Researcher: The target is an Imm52 family immunity protein from Sphingobacteriaceae: MTEKFESISVFWKLEKKEVEGLSKSVCDFLLLLKSHNGALFGKWYKKGRSVKEALKHEIPLEESFFHKEIVRKWNRLFDDLGARISYWTGYVEEDKSGDISFNVGAYGDKSYNRNSCVINLPTDYDFYRNEQNRNSLIKLMIDHWKPDELLINGKTIENLNTY

The starting binder is a nanobody, numbered sequentially along its chain: QVQLQESGGGLVQAGGSLRLSCAVSGISVSSADMYWYRQAPGKQRELVAIIYTDGIILYADSAKGRFTISRDNTKNTVYLQMDNLKPEDTAVYYCNAETPRVYYWGQGTQVTVSS

In silico complex, binder last:
């Protein structure tokens, strides 16, 4: 029986980083996702006021783009919460589209000061029913972000070393 | 079609309370980051409160201790409870929802606090 594999979330606490380093880390991760599964993660889009309008906002996978995005989205209420940015894979059909959200640059020591990378997979997508493909994606997230916490389908995973 | 509809504004004396509602249709409030903004005449729109999809809540300094944001998933509604209101809280209050694909704005509700 193949379990439905809908989301992976990783969380970490970091000391303060410069925006250039954050920009490189986000950009490198999206390039890794593209190499891992170019059919799903080959192109990313910003949000818009409608799906049709948002499809006009394909993003370049360039550090300079993410630098501008992180600066623009830096939390105006709390400097130590960093920036929250998100992108989607551009499929009009909701069940065929995925999305990714980042919180980067958070550096406080409160329970809500945490960084994250959350991937929501398309609900109609068979590629990740294969255990090897699933574990490869999870390992890619762990290796890149070196997280303190991993959630799969909203459930905490206790042993990250098995990936 | 997604719609955000604010209600609950009105005229209130300083020290009083109001509860704003943002009724959402077309998406689940649990799948979007939800914001309250306000805009006083002649001023820029400013952020008041946030409730993220993971349940983290943040407040602007001007709202801290007096305002409470909350979410009711069964009614698909976000609230802003505003207590100990001051004349400087007078503004149009806007609800905003952001998903990775689309952002949405409500039309706003007027809050007027008399001294």

Where does it sit?

Modeller: Its CDR3 meets the target's Lys47 to Val51 stretch and a sheet carrying Ser86, Trp88 and Asp99. Its CDR2 reaches the target's Phe78, Leu81, Arg84 and Tyr112. All structures and binding outcomes here are computed estimates, and none has been measured.

Researcher: What does R101Y do in CDR3?

Modeller: It is predicted to be harmful. The binder's Arg101 lies against target Trp88 and Glu94 and hydrogen-bonds to the backbone of Val92. Tyrosine keeps Trp88 and the backbone bond to target Gly48, but turns toward target Ser97 and Asp99. The binder's Glu98 also loses its salt bridge to target Lys47, so the ring may unsettle the loop.

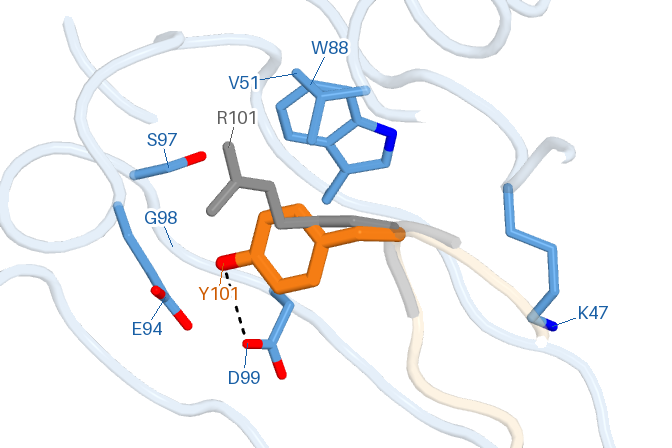
R101Y near target Trp88, Glu94 and Asp99, with the old side chain gray, the new one orange and target residues blue. In every panel, a dashed line is a polar contact in that particular model; the text goes by what most predictions agree on, which may be fewer bonds.

Researcher: And D33N+Y52F+I56G+P100I, across all three CDRs?

Modeller: Predicted affinity is lower. Phe52 still meets target Arg84, but Gly56 has no side chain to rest on target Tyr112, and Ile100 keeps target Asp99 while losing Ser86. Asn33 makes no lasting contact. Lost packing may be responsible, though no single substitution can be blamed.

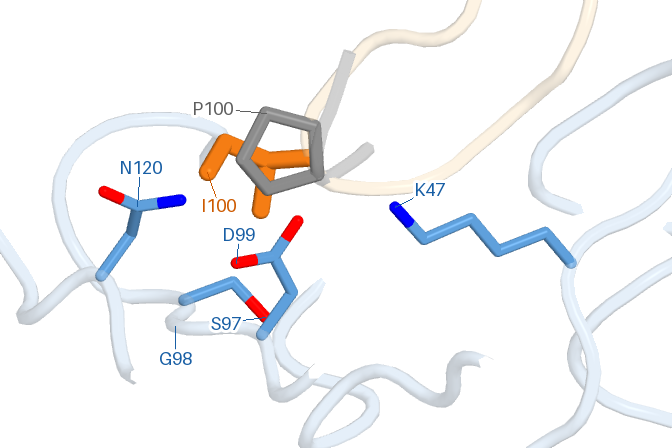
P100I near target Lys47 and Asp99, with the old binder superposed on the new pose.

Researcher: What about Y52T in CDR2?

Modeller: It is predicted to be harmless, with no gain, so the starting design remains the current lead. Threonine still touches target Arg84, and the binder's Thr53 gains a hydrogen bond to it, perhaps offsetting lost contacts with target Leu77 and Tyr112. The ring seems dispensable here.

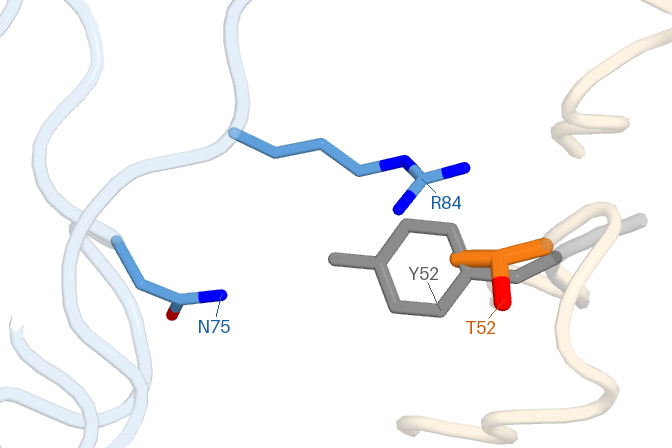
Y52T beside target Asn75 and Arg84.

Researcher: Does Y59L, further along CDR2, matter?

Modeller: Predicted affinity is essentially unchanged, and it is not kept. Tyrosine only grazes target Leu77 and Phe78, and leucine grazes Phe78, so there is probably little to lose.

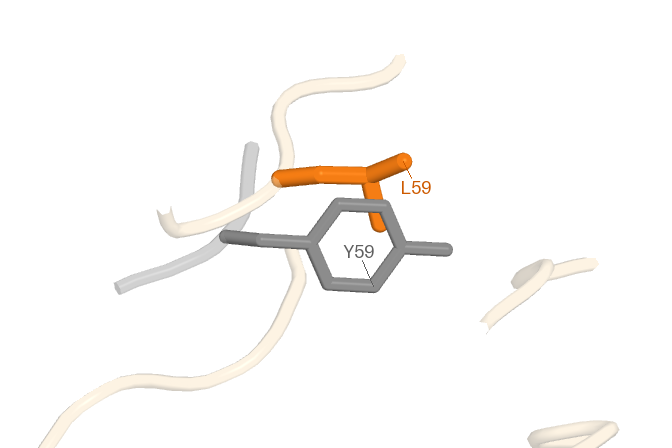
Y59L, with no target residue near enough to draw.

Researcher: How does R101F fare?

Modeller: The calculation strongly disfavors it. The mutant has no reliable docked position, so its contacts cannot be read. Phenylalanine lacks arginine's charge and side-chain hydrogen bonding, and like tyrosine it puts a rigid ring beside target Trp88, which may fit poorly.

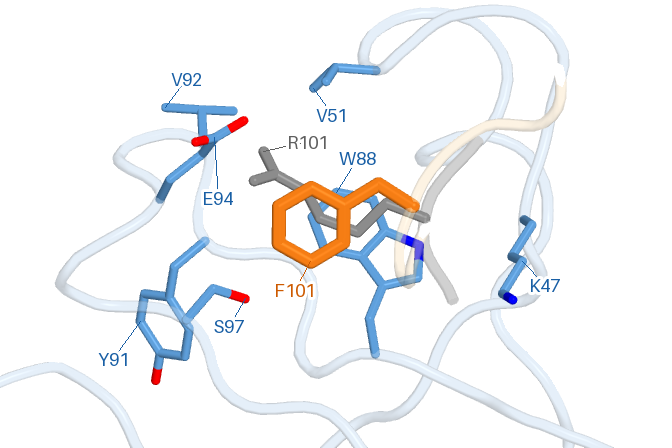
R101F near target Trp88, Val92 and Glu94.

Researcher: What about Y52D+I56V+T99M+R101Y?

Modeller: It is expected to hurt badly, and the complex becomes uncertain. Aspartate might seem a natural partner for target Arg84, but it arrives with the already disfavored Tyr101 and two other substitutions, so its own effect is unknown.

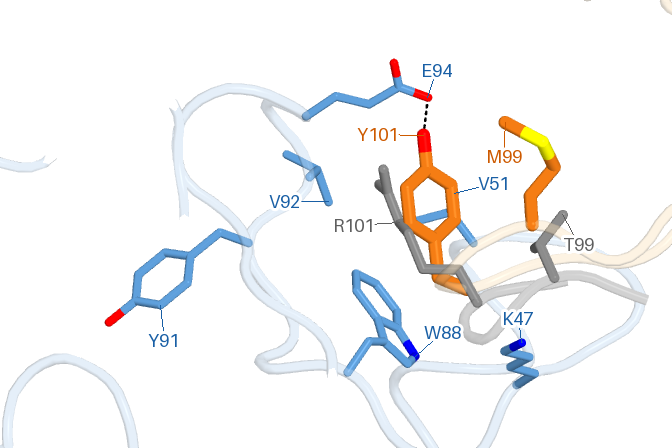
R101Y and T99M near target Lys47, Trp88 and Glu94.

Researcher: And D33M+E98W+P100L+R101M?

Modeller: Predicted affinity is far lower, with no dependable pose. In the current lead, Glu98 forms salt bridges with target Lys47 and Lys73, which tryptophan cannot do. The mutant also gives up proline's constraint on CDR3 and arginine's polar tip, and any of these could matter.

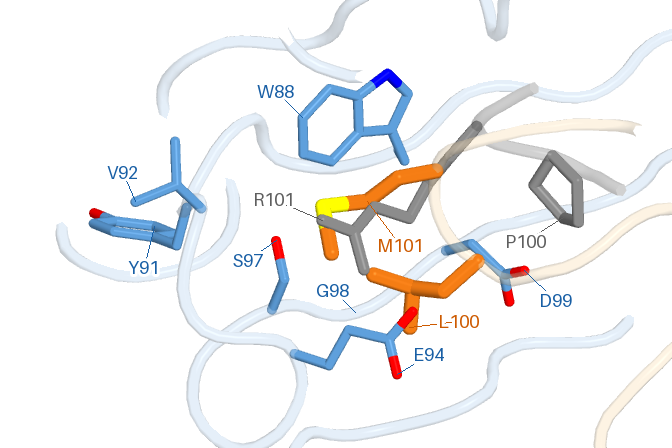
R101M and P100L near target Trp88, Glu94 and Asp99.

Researcher: What happens with Y52F+L58M+E98L+P100V?

Modeller: This is strongly disfavored, and the binder cannot be placed with confidence. The substitutions alter Leu58, which lies on target Phe78 and Leu81, and remove both Glu98 and Pro100. Hydrophobic leucine is a plausible mismatch for the target's lysines, but that is not isolated.

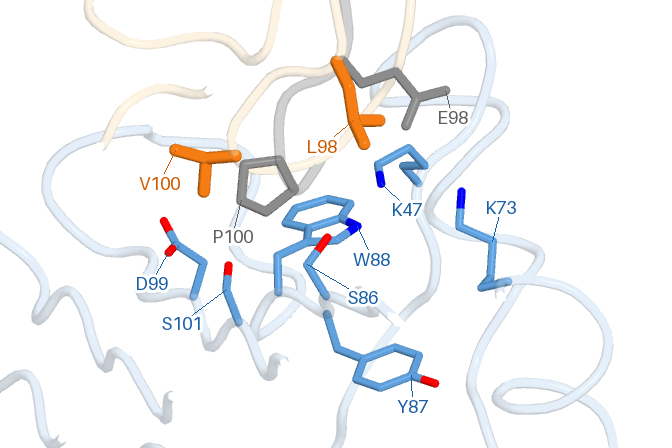
P100V and E98L near target Lys47, Lys73 and Ser86, with the mutant superposed on the earlier design's pose.

Researcher: What does P100T do alone?

Modeller: The calculation treats it as neutral, so the current lead stays. Proline rests against target Ser86 and Asp99. Threonine loses Ser86 but hydrogen-bonds to Asp99, and the binder's Arg101 gains a bond to the backbone of target Tyr91. These may roughly balance.

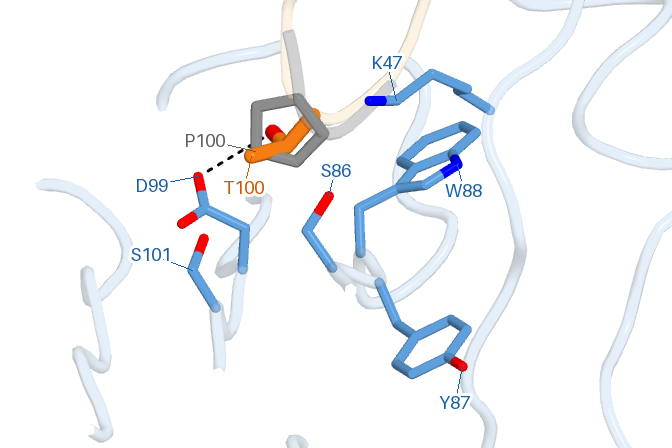
P100T beside target Ser86 and Asp99.

Researcher: And T99I+R101I+V102L+Y103R, all in CDR3?

Modeller: That is predicted to be very harmful, leaving no trustworthy pose. In the current lead, Val102 sits against target Arg49, Ser50 and Val51, and Tyr103 lies along Lys47 to Arg49. An arginine at 103 could be repelled by that positive patch, though the other substitutions may contribute.

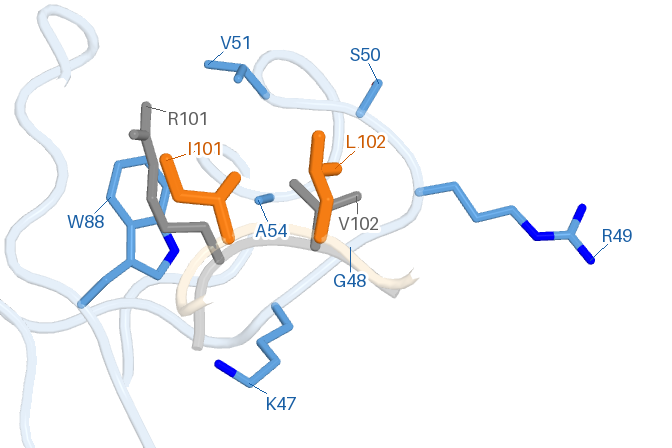
R101I and V102L near the target's Lys47 to Val51 stretch and Trp88.

Researcher: What about S30R+S31K+T53V+R101V?

Modeller: Predicted affinity is higher, and this mutant becomes the current lead. Val101 keeps the backbone bond to target Gly48 and the contact with Trp88, while giving up Glu94 and Val92, so arginine's reach is not essential. In CDR1, Arg30 and Lys31 make no lasting contact, and in CDR2, Val53 only brushes target Arg84. The binder's Asp33 now forms a salt bridge with that arginine. Compact valine may suit the space by Trp88, but the credit belongs to the whole set.

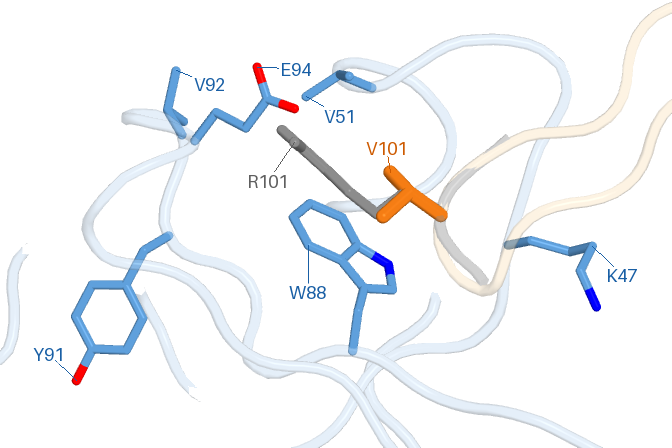
R101V near target Val51, Trp88 and Glu94.

Researcher: On that background, what does Y52T+L58Q+T99Q+Y103I do?

Modeller: It is expected to hurt severely, and no clear pose emerges. Y52T was harmless earlier, on a different background. Polar glutamine replaces Leu58, now resting on target Leu81 and Tyr112, and isoleucine removes the Tyr103 ring from beside target Lys47. Either might be costly.

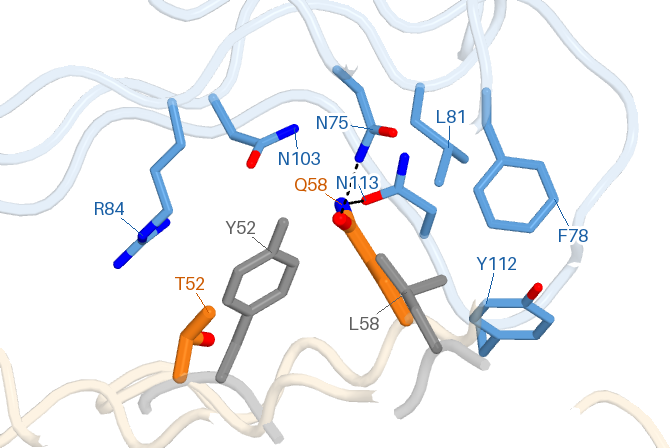
L58Q and Y52T near target Leu81, Arg84 and Tyr112.

Researcher: And P100T, this time on the current lead?

Modeller: Here predicted affinity is much lower. Threonine keeps target Ser86 and Asp99 and hydrogen-bonds to Asp99, while the salt bridge to target Arg84 passes from the binder's Asp33 to its Asp54. Those contacts do not explain the drop. Proline's rigidity may matter more beside Val101, and a neutral result evidently need not transfer between backgrounds.

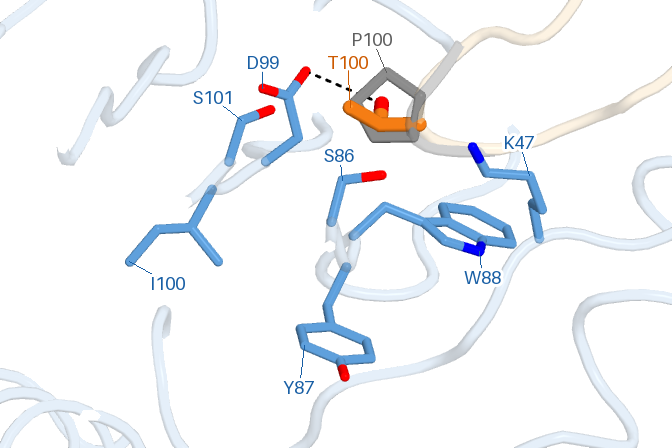
P100T near target Ser86, Trp88 and Asp99.

Researcher: How about Y52E+Y59W+V101Y+Y103F?

Modeller: The calculation weighs heavily against it, and its placement is unreliable. It restores a ring at binder position 101, in line with earlier disfavored mutants, but also puts a charge at 52, enlarges 59 and removes the hydroxyl at 103. Their effects cannot be separated.

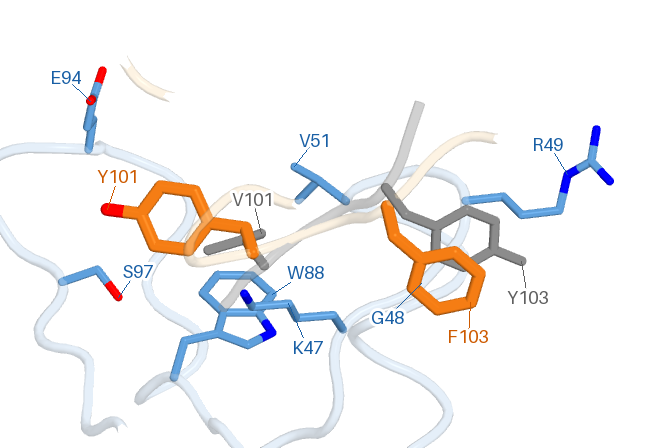
V101Y and Y103F near target Lys47, Arg49 and Trp88.

Researcher: What does I56V do in CDR2?

Modeller: It is predicted to be harmful. Valine still touches target Tyr112, but the binder's Leu58 no longer does. Isoleucine's extra carbon may help hold this hydrophobic cluster together.

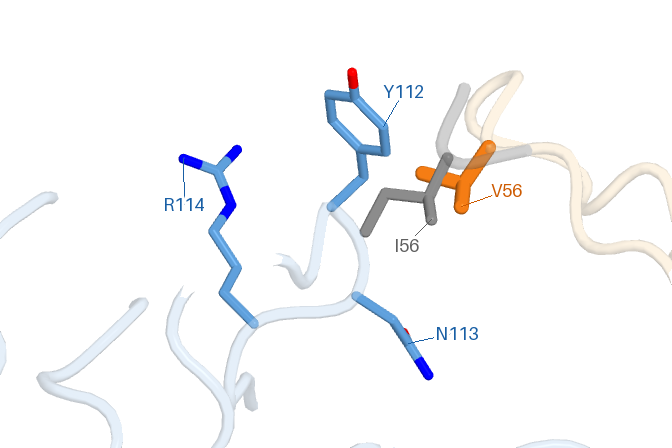
I56V beside target Tyr112, Asn113 and Arg114.

Researcher: And D33N alone, in CDR1?

Modeller: It is strongly favored by the calculation and becomes the current lead. Neutral asparagine gives up the salt bridge to target Arg84 and makes no lasting contact, and the binder shifts. Its Arg30 hydrogen-bonds to target Asn120, Lys31 packs against that same residue, and Asp54 meets target Phe11 and pairs with Arg84. Contacts with target Leu77 and Tyr112 go, as does the Lys73 salt bridge.

Removing the charge may free the binder to settle into a better fit. The new Arg84 pairing alone is unlikely to explain it, since it also appeared with the disfavored P100T. D33N was also part of an earlier disfavored set, so its companions seem to matter.

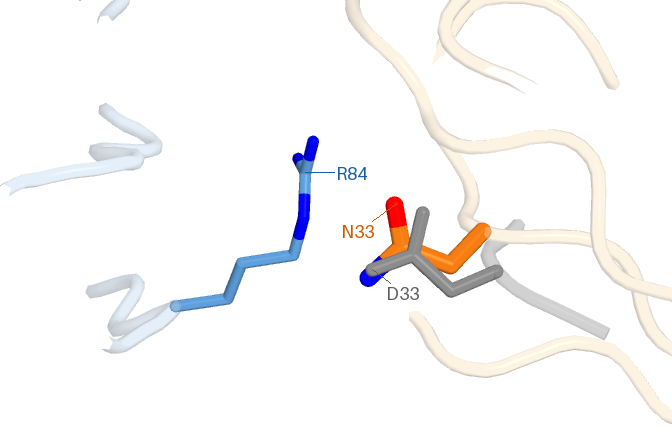
D33N beside target Arg84.

Researcher: Which design is best overall?

Modeller: That mutant, carrying S30R+S31K+D33N+T53V+R101V. Its predicted affinity is far above the starting design's, and its modelled interface is confident. Its sequence is: QVQLQESGGGLVQAGGSLRLSCAVSGISVRKANMYWYRQAPGKQRELVAIIYVDGIILYADSAKGRFTISRDNTKNTVYLQMDNLKPEDTAVYYCNAETPVVYYWGQGTQVTVSS

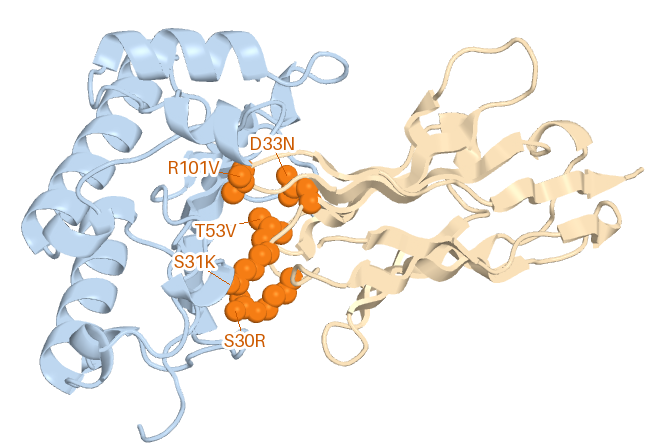
The final complex, with the target pale blue, the binder pale orange and side chains that differ from the start as orange spheres.

Researcher: What does this target want from a binder?

Modeller: The predictions favor a CDR3 that makes backbone hydrogen bonds to target Lys47 and Gly48. It has acidic Glu98 facing Lys47, rigid Pro100 on target Ser86, Tyr87 and Asp99, and compact hydrophobic Val101 and Val102 around target Val51 and Trp88. Its Tyr103 also rests on Lys47.

In CDR2, they favor Tyr52 and acidic Asp54 at target Arg84, with Asp54 also bonding to target Ser116, and isoleucine at 56, now against target Asn113 and Arg114. In CDR1, they favor neutral asparagine at 33, with long polar side chains at 30 and 31 reaching target Asn120, although those two were never tested separately.

They argue against aromatic rings at binder position 101, shortening Ile56, and replacing Pro100 once Val101 is present. Mutants that replace Glu98 or Tyr103 are also disfavored, though always alongside other substitutions. Nor is every salt bridge worth keeping, since giving up the one from Asp33 brings a large predicted gain.